The target is a LuxR family transcriptional regulator from Alphaproteobacteria. Its binding site is a largely helical surface, where leucine, isoleucine and phenylalanine side chains form a greasy patch bordered by charged residues.

Target sequence: MASLRRLMELAIRILGFDYFALVHHVDLSRRPTDYVRLIHYPEAWKKISLEHAYYSDDPVLAASQKTSLPFLWSEVSRLITLTDRQEKILASARGAGVGDGLTVPVHIPGEYYGSCSFGTRTGREVPRDSVPLSQFVGGFAFEAARRVVELHNPPRVPLDKPSRLSRRQIDCLVLAGRGKSDRDIGTMLGISGQTVHQHIEDAKRRYSVATRQQLIVRALFDSQITFADLINL

The starting design is an 87-residue minibinder: SSPEEREARREALQKILIKLARAIFNGGSGDELYDIIMEIAEYLPPKYKAYAEELAAIAKDDEDLPPFALLIGFLALPILKKALAAD

This binder meets the target with its third and fourth helices. All structures and binding effects described here are computed, and none has been measured in a lab. Each variant is built from the best design so far, called the parent sequence, and its edits are kept only if they improve on it.

What does Ile18Leu do in the binder's first helix? Ile18 has no lasting contact with the target. Predicted affinity stays about level, so the parent sequence stands. Leu18 makes no steady contact either, which probably explains why this swap between similar side chains matters so little.

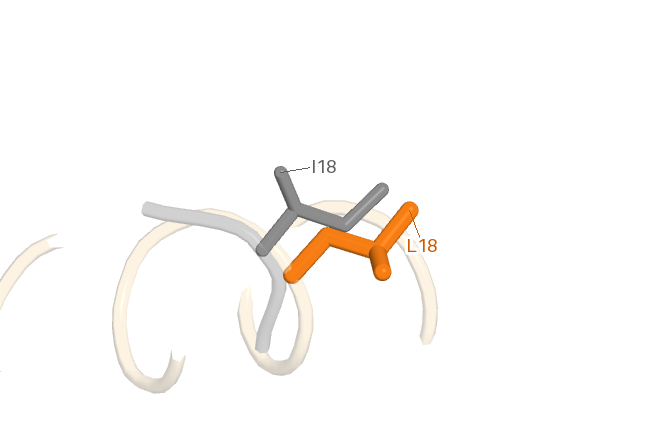
Ile18Leu, with the old side chain in gray and the new one in orange; target residues are blue in these close-ups, but none is near enough to appear here. The close-ups each come from a single predicted structure, whose polar contacts are dashed; the discussion ignores those that don't recur across predictions.

How does the fourth helix respond to Phe68Tyr? Phe68 rests against the target's Ser3, Leu4 and Leu7. Predicted affinity falls sharply. The binder shifts, and Tyr68 lies against target Phe140, Glu143 and Ala144, with a hydrogen bond to the Glu143 backbone. Binder Glu54 also loses its salt bridge to target Arg13. The added hydroxyl is probably hard to bury beside the target's leucines, favoring a different and poorer fit.

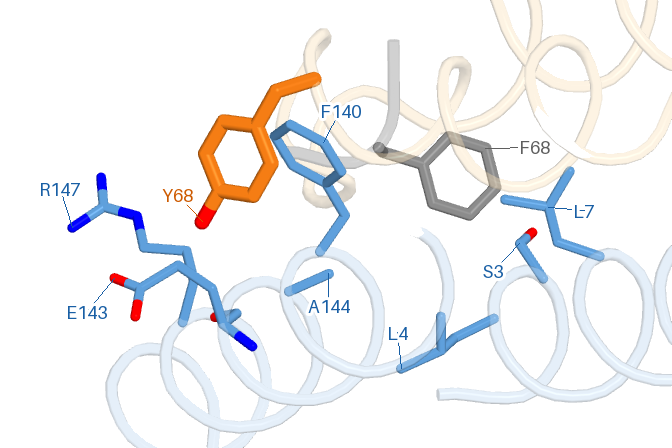
Phe68Tyr, with target residues including Ser3, Leu4, Leu7, Phe140, Glu143 and Ala144.

What about Asp62Tyr, in a binder loop? Asp62 has no regular partner on the target. There is no real change in predicted affinity, and the edit is dropped. Tyr62 does reach target Ser3, but a small polar residue presumably offers the ring little surface to bury.

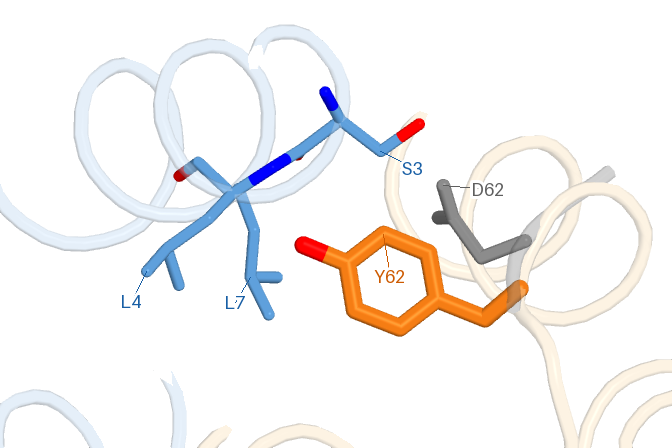
Asp62Tyr, shown with target Ser3, Leu4 and Leu7.

What happens when Leu71Ile and Leu75Pro are made together in the fourth helix? Leu71 touches the target's Leu7, Val137 and Ala141, while Leu75 touches its Leu7, Ala11, Ile14 and Val137. Predicted affinity falls. The binder settles differently, with Ile71 against target Phe136 and Phe140 and Pro75 making no stable contact. Proline tends to disrupt helices, and isoleucine branches closer to the backbone than leucine, so either edit could contribute.

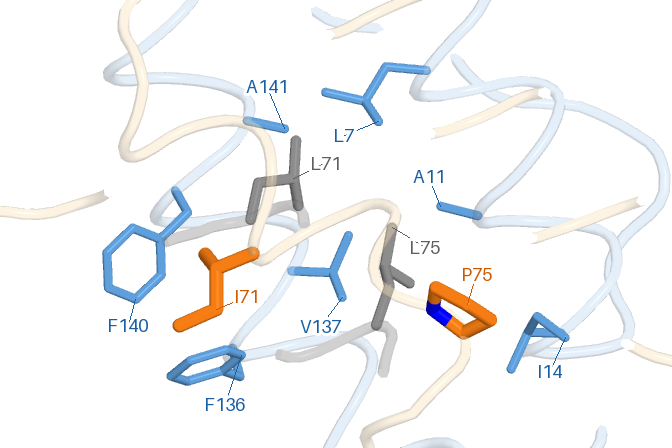
Leu71Ile and Leu75Pro, with target Leu7, Ala11, Ile14, Phe136, Val137, Phe140 and Ala141.

And Leu75Phe on its own? Leu75 spans two target helices, meeting Leu7, Ala11 and Ile14 on one and Val137 on the other. Here too, predicted affinity falls. Phe75 ends up against target Phe136 and Phe140 as the binder moves. The ring is hydrophobic but probably the wrong size and shape for the space that leucine fills.

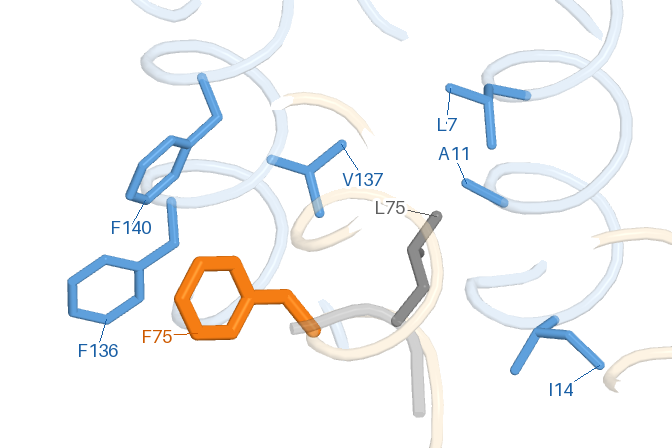
Leu75Phe among target Leu7, Ala11, Ile14, Phe136, Val137 and Phe140.

What is the effect of Tyr51Gln, in the third helix? Tyr51 lies across the target's Leu10, Arg13 and Ile14. The result is a fall in predicted affinity. Gln51 keeps only the Ile14 contact, the binder shifts, and its Leu55 parts from target Leu10. A slim polar side chain likely cannot cover this surface as a broad ring does.

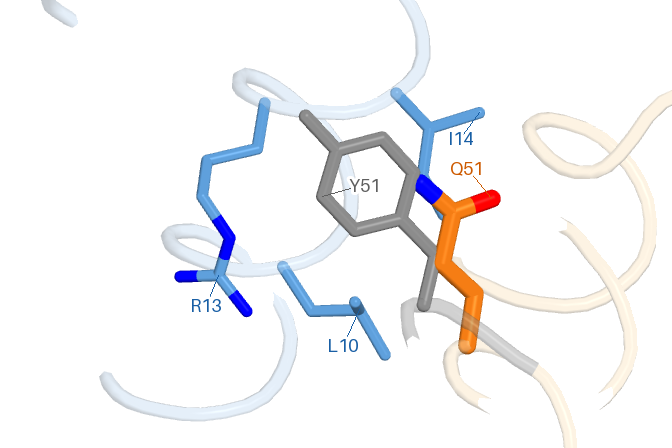
Tyr51Gln beside target Leu10, Arg13 and Ile14.

How do Tyr51Gln and Phe68Tyr behave in combination? In the parent sequence, Tyr51 covers target Leu10, Arg13 and Ile14, and Phe68 covers target Ser3, Leu4 and Leu7. Predicted affinity falls steeply. In the rearranged complex, Gln51 touches target Leu10 and Ile14, while Tyr68 moves to target Glu143 and Ala144. Each edit is unfavorable alone, and neither appears to compensate for the other. The starting design is still the parent sequence.

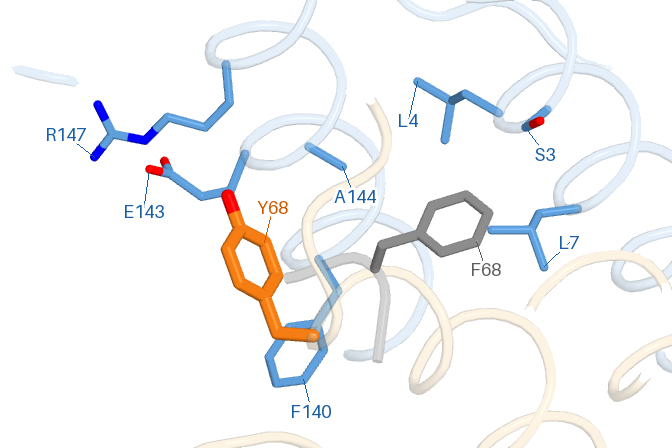
Phe68Tyr in the combined variant, with target residues including Ser3, Leu4, Leu7, Glu143 and Ala144.

What comes of pairing Phe25Asp with Pro78Ser? Phe25, in the first helix, has no settled contact with the target, and Pro78, in the fourth, touches target Ile14 and Leu133. Predicted affinity rises substantially, and this variant becomes the parent sequence.

Asp25 makes no steady contact here, and Ser78 keeps only Leu133. Nearby packing adjusts, with binder Phe68 reaching target Val148 and binder Phe74 reaching target Val137, while some other contacts lapse. Removing a proline may make the fourth helix more regular, and aspartate may suit an exposed position better than phenylalanine. Neither edit is tested alone, so the credit cannot be assigned.

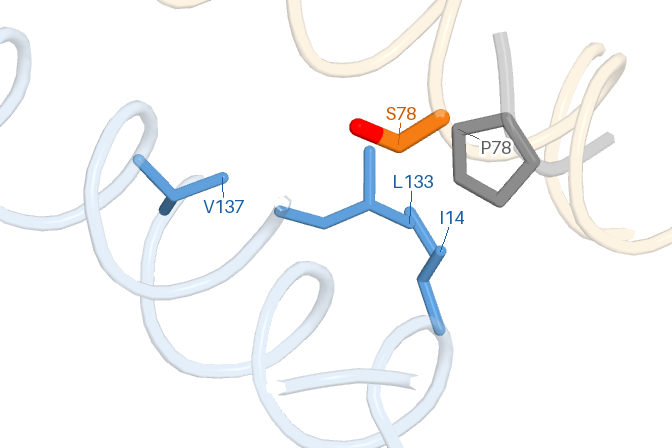
Pro78Ser, with target Ile14, Leu133 and Val137.

Where does Phe68Leu lead? Phe68 now touches the target's Ala144 and Val148 as well as its Ser3, Leu4 and Leu7. Predicted affinity rises, and the edit is carried forward. Leu68 stays with Ser3, Leu4 and Leu7, while binder Asp64 gains a hydrogen bond to the backbone of target Met1. Given the tyrosine result, this spot seems to prefer a fully nonpolar side chain, and the smaller leucine may let its neighbors settle closer.

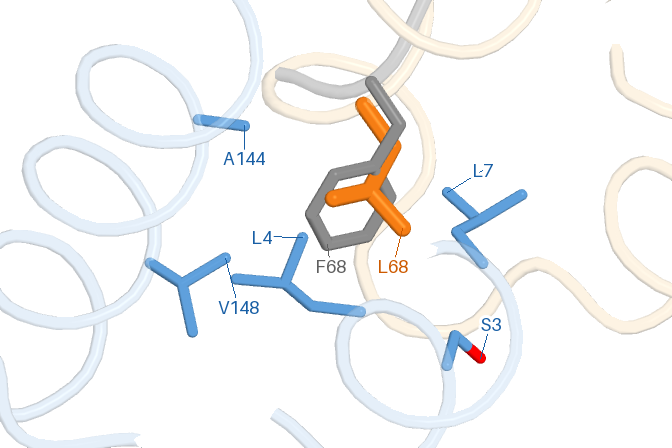
Phe68Leu, with target Ser3, Leu4, Leu7, Ala144 and Val148.

What if Leu55Tyr comes with Leu68Thr? Leu55, in the third helix, leans on target Leu10, and Leu68 sits against target Ser3, Leu4 and Leu7. A large fall in predicted affinity follows. Tyr55 reaches target Leu7 as well as Leu10, but Thr68 has no lasting contact. The binder moves, and its Asp61 loses a salt bridge to target Arg6. Threonine may be too short and polar for this spot, though the bulkier Tyr55 could share the blame.

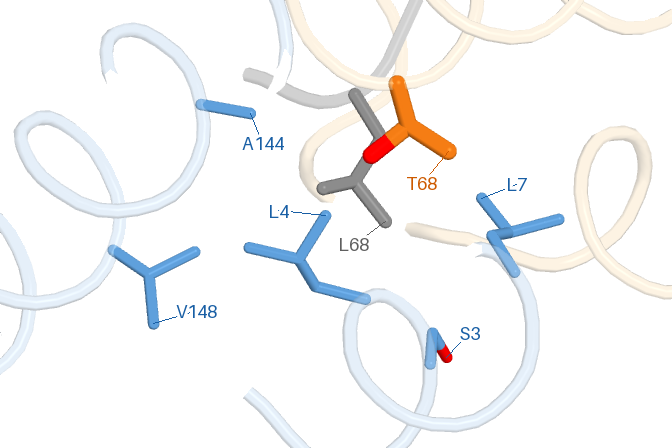
Leu68Thr, shown with target Ser3, Leu4, Leu7, Ala144 and Val148.

How does a variant with Leu55Phe and Leu71Gln fare? Leu55 contacts target Leu10, while Leu71 nestles among target Leu7, Phe140 and Ala141. Its predicted affinity falls a long way. With the binder repositioned, Phe55 spreads over target Leu7, Leu10, Ala11 and Ile14, and Gln71 retains only Phe140. A polar amide in the greasy center is a likely cost, and the new ring may also push the binder out of place.

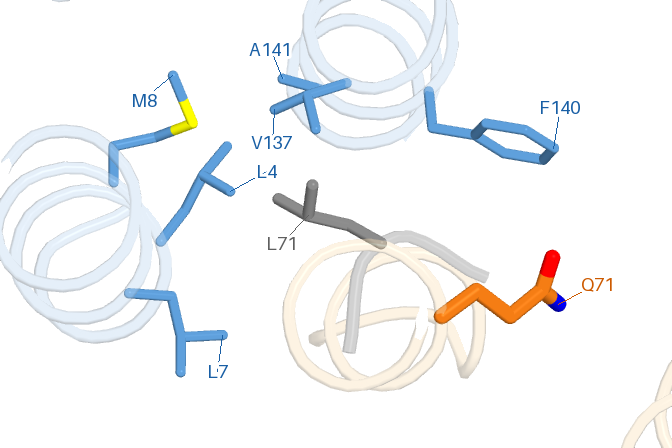
Leu71Gln amid target Leu4, Leu7, Met8, Val137, Phe140 and Ala141.

What do Tyr51Asp and Ile72Phe do together? Tyr51 lies over target Leu10, Arg13 and Ile14, and Ile72, in the fourth helix, touches target Leu7. Predicted affinity falls heavily. Asp51 keeps Leu10 and forms a salt bridge with Arg13 but loses Ile14. Phe72 still meets Leu7, while binder Leu71, Phe74 and Ser78 give up some packing. The charge pair may not repay the loss of the tyrosine ring, or Phe72 may crowd its neighbors.

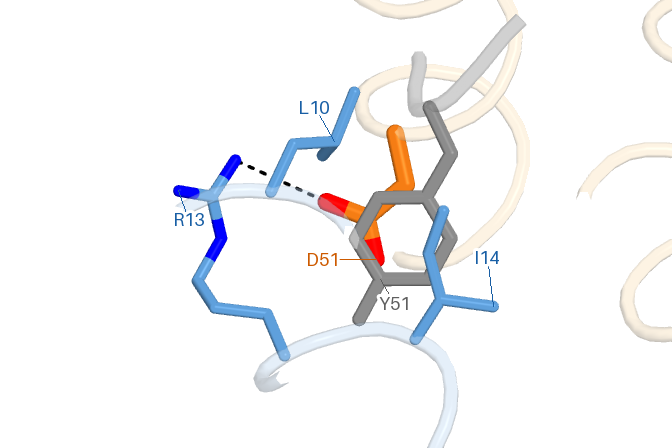
Tyr51Asp next to target Leu10, Arg13 and Ile14.

What follows from Leu70Phe? Leu70, in the fourth helix, rests on target Phe140. Predicted affinity is essentially unchanged, so leucine stays. Phe70 meets the same residue, suggesting that this position has room for either hydrophobic shape.

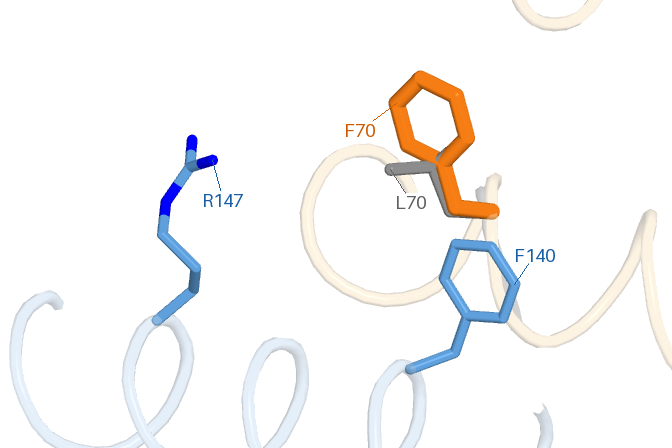
Leu70Phe, with target Phe140 and Arg147.

What about Pro67Asn and Lys82Arg, at opposite ends of the fourth helix? Pro67 touches target Arg147, Val148 and Leu151. Lys82 lies along target Ile14 and Leu133 and hydrogen-bonds to target Ser130. The pair brings a steep fall in predicted affinity. Both new residues hydrogen-bond to the target's backbone, Asn67 at Phe140 and Arg82 at Ile14 and Leu15, but the old packing is gone. These bonds probably fail to replace the buried surface, although the effects of the two edits cannot be separated.

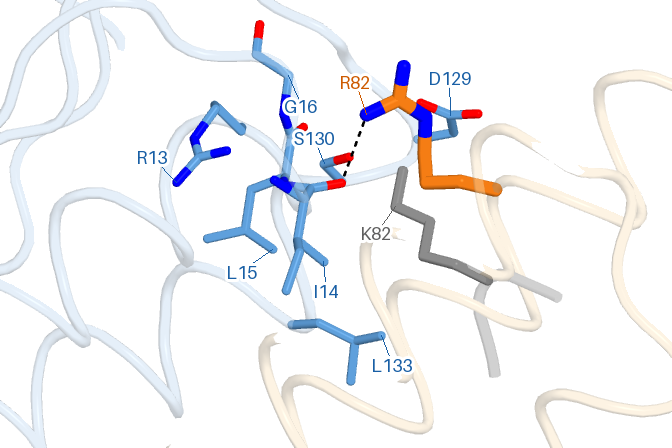
Lys82Arg, with target residues including Ile14, Leu15, Ser130 and Leu133.

How does Asp61Ala affect the design? Asp61, in the third helix, forms a salt bridge with target Arg6. Predicted affinity falls sharply, and the parent sequence keeps its aspartate. Ala61 has no stable partner, and binder Asp64 loses its hydrogen bond to target Met1. The charge pair likely anchors this edge of the interface, which a small neutral side chain cannot do.

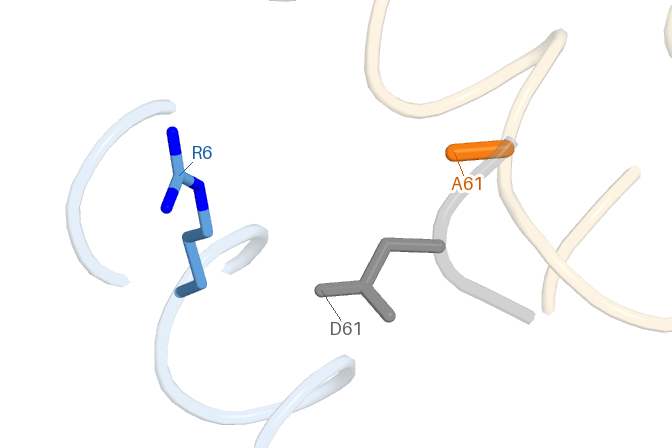
Asp61Ala beside target Arg6.

What happens with Leu80Ile? Leu80 sits in the fourth helix without any consistent target contact. Predicted affinity rises, and the edit joins the parent sequence. Ile80 touches Leu233, the target's C-terminal residue. The binder's first helix also engages this tail, with Arg10 hydrogen-bonding to the backbone of target Leu233 and Gln14 to that of target Ile231 and Leu233. The wider interface plausibly explains the gain, though the contacts do not show why so small an edit brings it about.

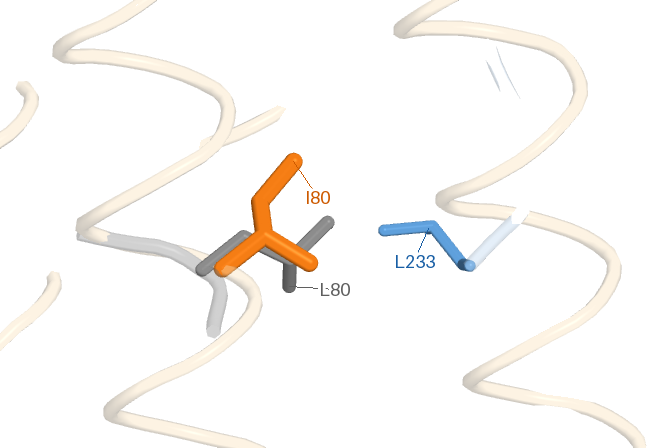
Leu80Ile near target Leu233, with the old binder superimposed on the new pose.

That variant is the best design overall, carrying Phe25Asp, Phe68Leu, Pro78Ser and Leu80Ile. Its predicted affinity is far above that of the start, and its interface is modelled with confidence.

Final sequence: SSPEEREARREALQKILIKLARAIDNGGSGDELYDIIMEIAEYLPPKYKAYAEELAAIAKDDEDLPPLALLIGFLALSIIKKALAAD

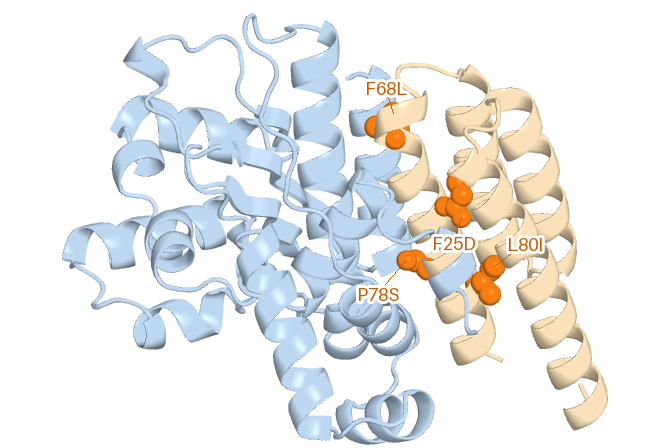
The whole final complex, with the target in pale blue, the binder in pale orange and the side chains that differ from the start as orange spheres.

Against this target, the predictions favor a hydrophobic helix face with carefully sized side chains. Binder Leu68, Leu71 and Leu75 gather around target Leu7, supported by binder Ile72 and Phe74, while binder position 70 accepts leucine or phenylalanine against target Phe140. On the third helix, they favor an aromatic Tyr51 over target Leu10, Arg13 and Ile14, and an acidic Asp61 opposite target Arg6.

Around that core, the favored binder keeps Pro67 and Lys82 and takes Asp25 and Ser78 as a pair. With Ile80, its first helix also lies along the target's C-terminal region, where binder Asp25 now hydrogen-bonds to the backbone of target Phe227 and Ala228.

The predictions argue against tyrosine at binder position 68, phenylalanine at 75, glutamine at 51 and alanine at 61. Polar residues at 68 or 71 and proline at 75 also look risky, though threonine, glutamine and proline appear there only alongside other edits. A new hydrogen bond or salt bridge generally looks like a poor trade when it costs the hydrophobic packing that holds the binder in place.